Student: A cysteine sits in a loop at this site, near a helix bearing methionines. The target is a glutaredoxin family protein from Psychrobacter, and the binder is a nanobody.

Target sequence: MHNDNSIKTLRNRVVAARPDLGNIENIDQWWLLGTTGCHLCDVATQLLTQFQAVQPITYQYVDIADFDESLMMEFATSIPVLLTKTQRLDYPFSVMDLQQLLAS

Starting nanobody: QVQLQESGGGLVEAGGSLRLSCLGSGLVSRLFLMGWFRQAPGKEREFVASIFRGSGKTNYADSVKGRFTISRDNAKNTVYLQMSSLKPEDTAVYYCAGAGGAGAAVWGQGTQVTVSS

Backbone model:
């Protein structure tokens, strides 16, 4: 269900809540959506840390507690969610899924 | 597994107050966000209030801001909804809910709140 128009709209809503993510240095990074106290978000962070050791990616952690209630509710049952410029990956995701993201 | 049980509902006159409680059991620490929803007969369920377990940040529906307060006691695994200045339109079944992201979404069975005019 992930297409460029859908992802672009979603990313714009995230930037409305976190304008710093719209900056040139951040807009092309991967964004890991999560929150403090989210056990699966900790698991996803560990996976990304391991992936970074062997692949040249950078990411921003984006706390959904910073979102307005509408957007926050949209992610509360989905996080951890990884957003790139063009794709969305909902947990669970694997090293293979991350490799596919990098190739695109 | 996690279970949520609401209590504190009842009949109250307009302008009155009630305090709802939501007791969690099981792996409650997996729910990073807890909240309240309500559903009046013939209407869709609507968001009332939420609280993050870690940061304590709260959110409220516009219809209840200034009248309702959500709070938590993590040691007792309990979330509260203090309702004041109640109106007949607040009449509904109130549901406690919790979210743990991709791993969990949990609902209580609900408690009836009836506000008489």

Tutor: That is the target's Cys38, numbering each chain sequentially. The nanobody's CDR1 lies against it, while CDR2 and the framework meet the helix carrying the target's Met72 and Met73. All structures and binding changes here come from computational prediction rather than measurement. Each variant is compared with the reference, the best design so far.

Student: What does mutating the binder's phenylalanine 32 to leucine do?

Tutor: Predicted affinity decreases. This CDR1 ring packs against the target's Thr35, Cys38, Ala76 and Ile79, and leucine misses Ala76. Binder Arg30 also leaves target His39. New CDR3 backbone hydrogen bonds to target Thr77 apparently cannot compensate.

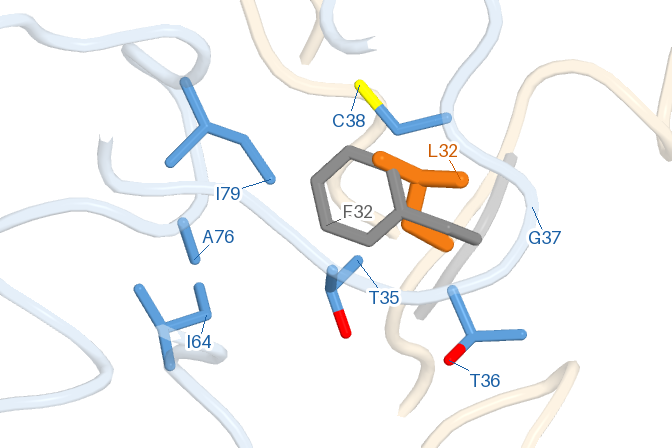
Phenylalanine 32 to leucine near target Thr35, Cys38, Ala76 and Ile79, with the old side chain gray, the new orange and target residues blue. Throughout, dashed lines are the polar contacts of just the one model drawn; the discussion ignores those that don't recur across predictions.

Student: And phenylalanine 52 to tyrosine, asparagine 59 to aspartate, glycine 100 to alanine and alanine 102 to glutamate?

Tutor: That variant ranks far worse, with no reliable placement on the target. In the reference, CDR2's Phe52 rests on target Thr35, Ile64, Ala65 and Met72, and binder Asn59 on target Glu69 and Met72. Aspartate might repel Glu69, but no mutation can be singled out.

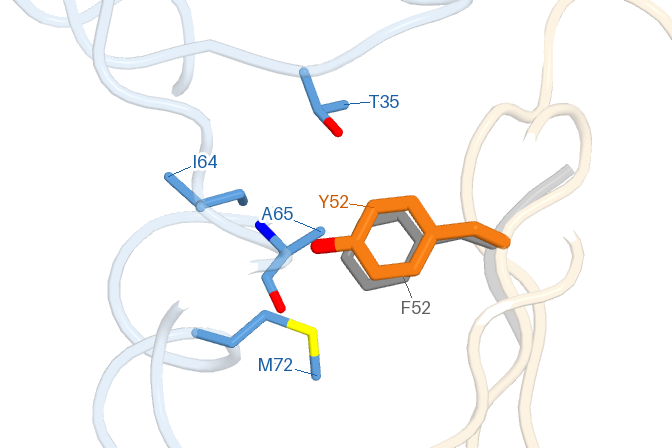
Phenylalanine 52 to tyrosine, with target Thr35, Ile64, Ala65 and Met72.

Student: What about phenylalanine 52 to aspartate, lysine 57 to leucine, glycine 101 to glutamine and alanine 102 to glutamine?

Tutor: It is a much poorer predicted binder, and its position is uncertain too. Aspartate would bring charge to a largely nonpolar patch, and leucine cannot make Lys57's hydrogen bond to the target's Ala65 backbone. Either could contribute, as could the CDR3 mutations.

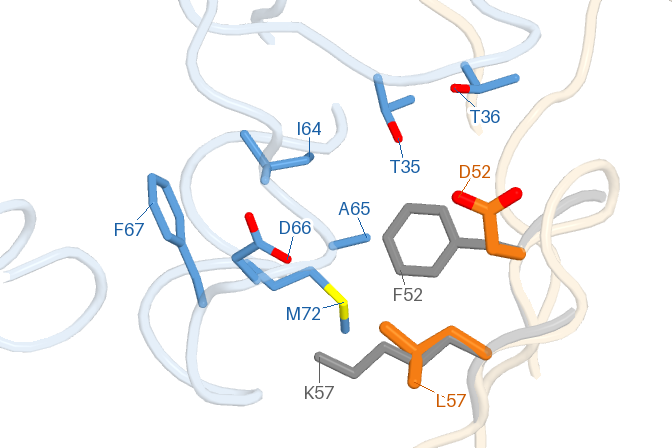
Phenylalanine 52 to aspartate and lysine 57 to leucine, overlaid on the earlier pose near target Ile64, Ala65, Asp66 and Met72.

Student: How does glycine 103 to asparagine fare?

Tutor: It is expected to reduce affinity. Both residues only graze the target's Leu40, so the contacts offer no explanation. Perhaps CDR3 needs glycine's backbone freedom here.

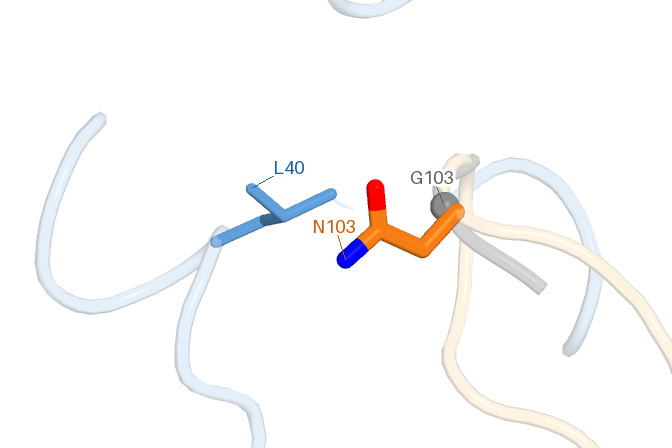
Glycine 103 to asparagine beside target Leu40.

Student: And phenylalanine 32 to isoleucine?

Tutor: Predicted affinity decreases sharply. Like leucine, it keeps the target's Thr35, Cys38 and Ile79 but loses Ala76, while CDR3 gains backbone bonds to Thr77. A flat ring seems to suit this spot better. Isoleucine's branching near the backbone might explain its larger penalty, which the contacts alone do not.

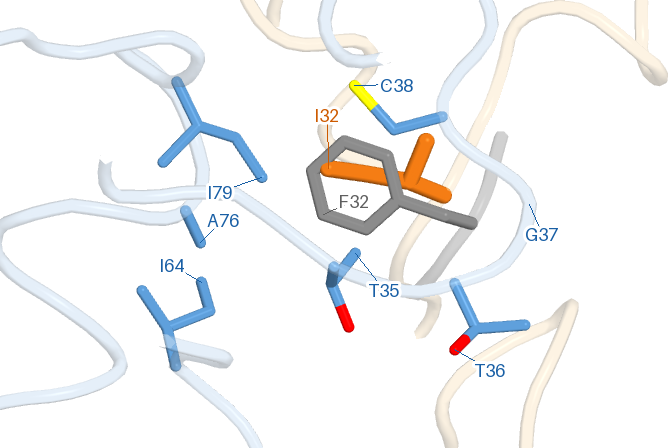
Phenylalanine 32 to isoleucine among target Thr35, Cys38, Ala76 and Ile79.

Student: What happens with serine 29 to tyrosine, arginine 30 to glutamine, lysine 57 to glutamate and glycine 100 to tryptophan?

Tutor: This is expected to be a much weaker binder. Glu57 loses the hydrogen bond to target Ala65 and puts negative charge near target Asp66, a likely repulsion. Gln30 gives up target His39, and binder Ala99 and Gly101 lose their hold on target Ala76. The cost may be shared.

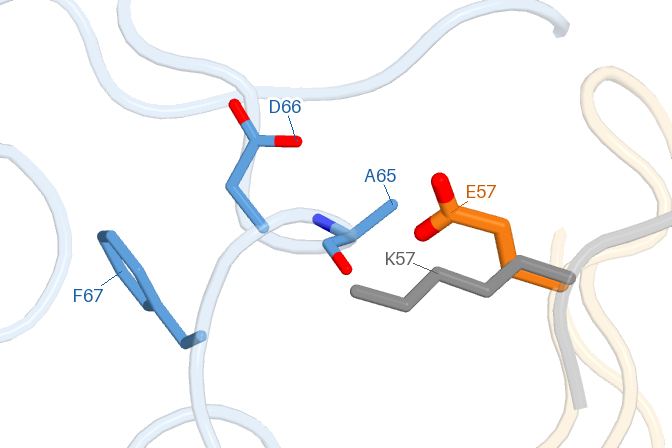
Lysine 57 to glutamate near target Ala65, Asp66 and Phe67.

Student: What about serine 29 to alanine alone?

Tutor: Predicted affinity is essentially unchanged. Either CDR1 residue just brushes the target's Gly37, so the hydroxyl seems dispensable.

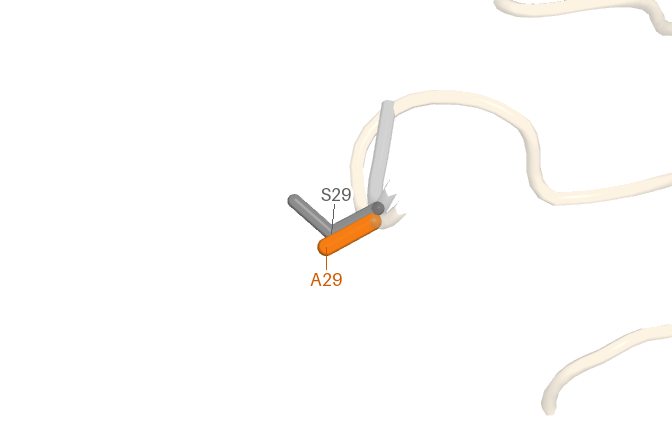
Serine 29 to alanine, with no target residue close enough to draw.

Student: And glycine 54 to valine?

Tutor: That is expected to enhance affinity. Glycine has no lasting contact from this CDR2 position, whereas valine packs against the target's Thr36, probably burying some extra nonpolar surface. This variant becomes the reference.

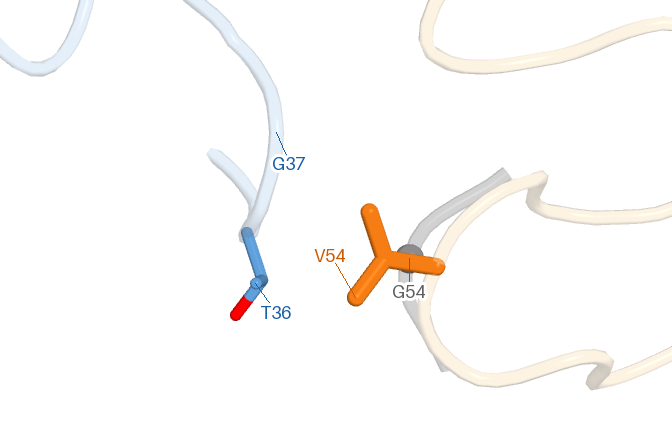
Glycine 54 to valine beside target Thr36 and Gly37.

Student: What comes of arginine 53 to leucine, alanine 102 to serine, alanine 104 to lysine and alanine 105 to phenylalanine?

Tutor: The combination ranks better, and the whole set enters the reference. CDR3's Phe105 packs on target Met73 and Thr77, which alanine scarcely reaches, and binder Lys57 gains a salt bridge to target Asp66. Both are plausible gains, though no mutation is isolated. Leu53 makes no stable contact, and Ser102 and Lys104 only skim target Thr77.

Position 102 loses its backbone bond to target Ile79 and its packing on Tyr91. Binder Phe32 and Ala99 also ease off target Ala76, and binder Leu33 off target Met72.

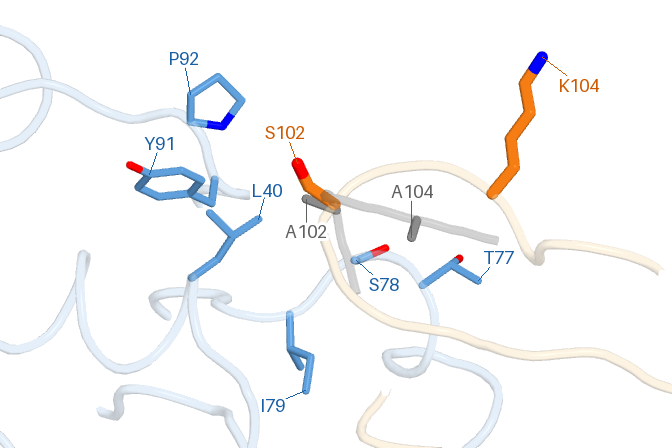
Alanine 102 to serine and alanine 104 to lysine near target Thr77, Ile79 and Tyr91.

Student: How about alanine 99 to phenylalanine, glycine 101 to leucine, serine 102 to threonine and glycine 103 to leucine?

Tutor: These are expected to reduce affinity greatly. Phe99 gains packing on target Met73, Ala76 and Thr77, but Leu101 and Thr102 drift out of contact, and Leu103 loses glycine's backbone hydrogen bond to Thr77. Binder Asn59 also leaves target Met72. The added bulk may distort CDR3.

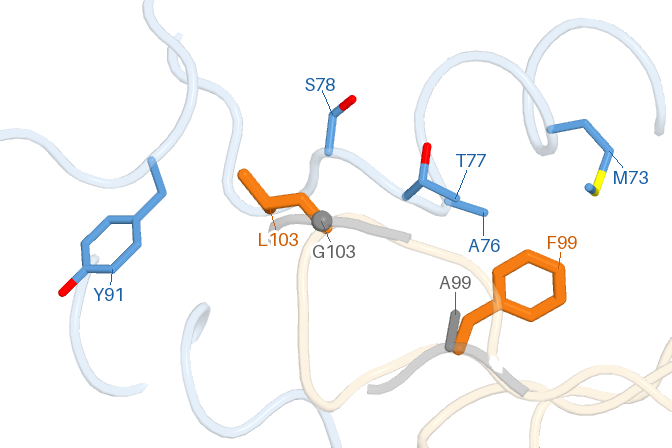
Alanine 99 to phenylalanine and glycine 103 to leucine near target Met73, Ala76 and Thr77.

Student: And phenylalanine 52 to leucine?

Tutor: It ranks far worse. Leucine retains the target's Ala65 and Met72 but falls short of Thr35 and Ile64. The binder's Lys57 loses its salt bridge and Asn59 leaves target Met72, although binder Leu33 gains target Met73. The ring appears both to fill this patch and to steady its neighbours.

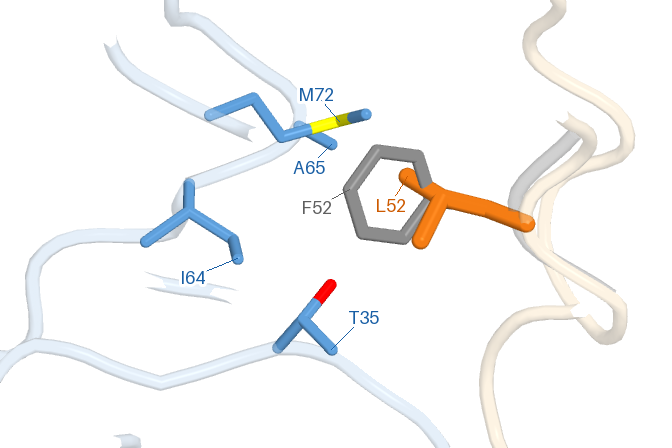
Phenylalanine 52 to leucine facing target Thr35, Ile64, Ala65 and Met72.

Student: And phenylalanine 52 to tryptophan?

Tutor: That is a poorer predicted binder, though less so than leucine. Tryptophan keeps phenylalanine's partners, but binder Asn59 comes away from target Glu69 and Met72. The larger ring may crowd the site, suggesting that size matters alongside aromatic character.

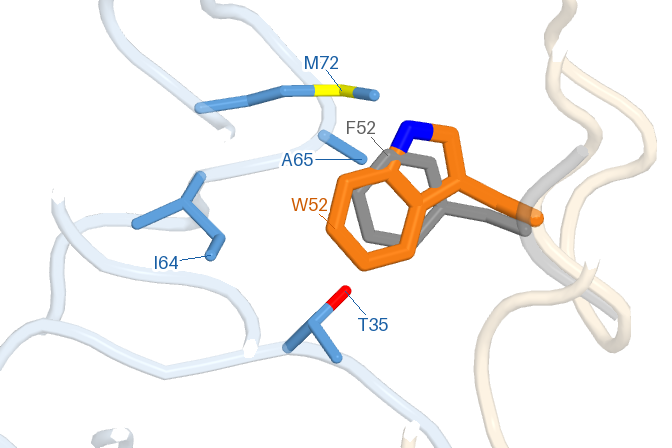
Phenylalanine 52 to tryptophan against target Thr35, Ile64, Ala65 and Met72.

Student: What about phenylalanine 32 to tyrosine, valine 54 to alanine, serine 55 to asparagine and phenylalanine 105 to leucine?

Tutor: It ranks about level, so the reference stays. Tyr32 adds a hydrogen bond to the target's Ala76 backbone, Ala54 still meets target Thr36, and Asn55, like serine, hardly reaches target Ala65. However, Leu105 and framework Phe37 both lose target Met73, and binder Asn59 loses target Met72. Gains and losses may cancel.

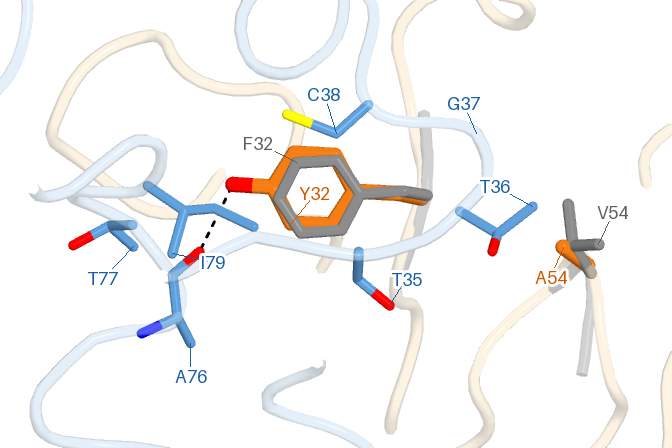
Phenylalanine 32 to tyrosine and valine 54 to alanine near target Thr35, Thr36, Cys38 and Ala76.

Student: And serine 29 to aspartate, leucine 31 to arginine, valine 54 to glutamine and lysine 104 to phenylalanine?

Tutor: Predicted affinity decreases steeply, and no dependable binding arrangement emerges. Glutamine replaces the valine that packs on target Thr36, while the other positions make only glancing contacts in the reference. The cause is unresolved.

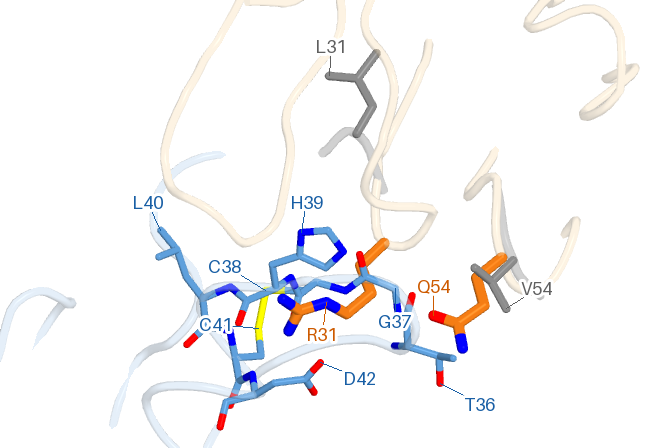
Valine 54 to glutamine and leucine 31 to arginine, overlaid on the earlier pose near target Thr36, Gly37 and His39.

Student: What of leucine 31 to alanine, leucine 33 to threonine, alanine 99 to valine and glycine 103 to leucine?

Tutor: This too is expected to be a far weaker binder, with its placement in doubt. It removes Gly103, whose backbone bonds to target Thr77. The other residues touch the target only lightly, but might support the loops' shape. The blame cannot be divided.

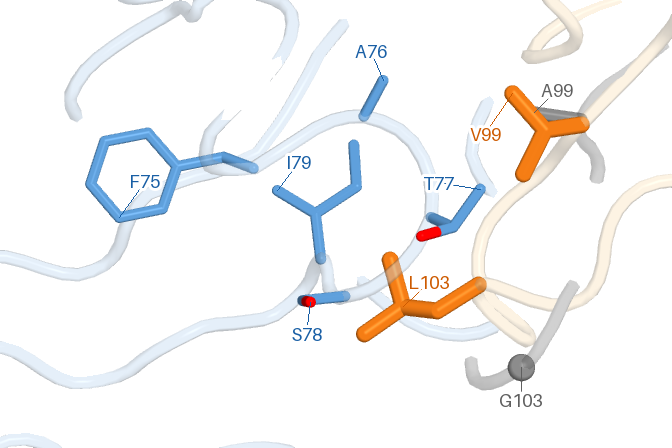
Glycine 103 to leucine and alanine 99 to valine, overlaid on the earlier pose near target Ala76, Thr77 and Ser78.

Student: And phenylalanine 32 to tyrosine by itself?

Tutor: Predicted affinity increases, and it becomes the reference. The ring stays on the target's Thr35, Cys38 and Ile79, while the added hydroxyl can account for the new hydrogen bond to the Ala76 backbone. Binder Ala99 also gains packing on target Thr77. This suggests that the accompanying mutations masked tyrosine's benefit earlier.

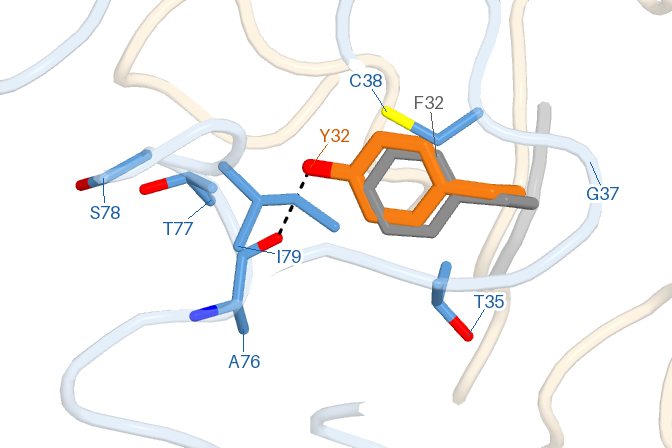
Phenylalanine 32 to tyrosine among target Thr35, Cys38, Ala76 and Ile79.

Student: Which design is best overall?

Tutor: That one, combining Tyr32, Leu53, Val54, Ser102, Lys104 and Phe105. It ranks far better than the start, and its predicted interface is confident.

Final nanobody: QVQLQESGGGLVEAGGSLRLSCLGSGLVSRLYLMGWFRQAPGKEREFVASIFLVSGKTNYADSVKGRFTISRDNAKNTVYLQMSSLKPEDTAVYYCAGAGGSGKFVWGQGTQVTVSS

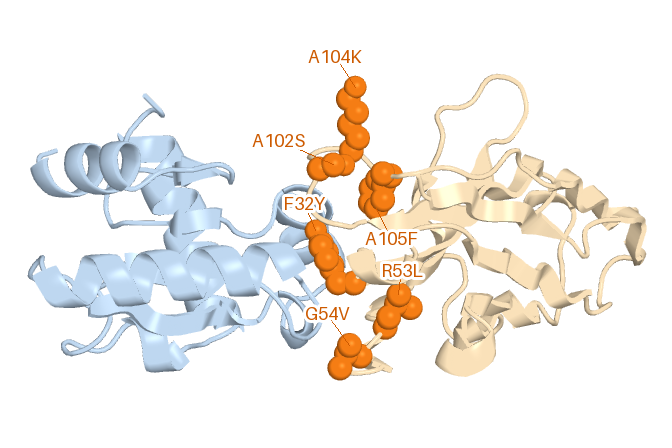
The final complex, with the target pale blue, the binder pale orange and side chains differing from the start as orange spheres.

Student: So what does this target want from a binder?

Tutor: The predictions favor well-fitted rings at binder positions 32 and 52: tyrosine beside target Cys38, bonding to the Ala76 backbone, and phenylalanine across target Thr35, Ile64, Ala65 and Met72. They also favor a small nonpolar residue such as valine at 54 against target Thr36, and glycine at 103 beside target Thr77.

With less direct evidence, they support binder Lys57 near target Asp66, binder Asn59 against target Glu69 and Met72, and binder Phe105 over target Met73 and Thr77. Framework Phe37 and Phe47 complete the contact with that helix.

They argue against leucine or isoleucine at 32, and leucine or tryptophan at 52. More tentatively, since these come from combined mutations, they disfavor acidic residues facing the target's Asp66 or Glu69 and added bulk across binder positions 99 to 103.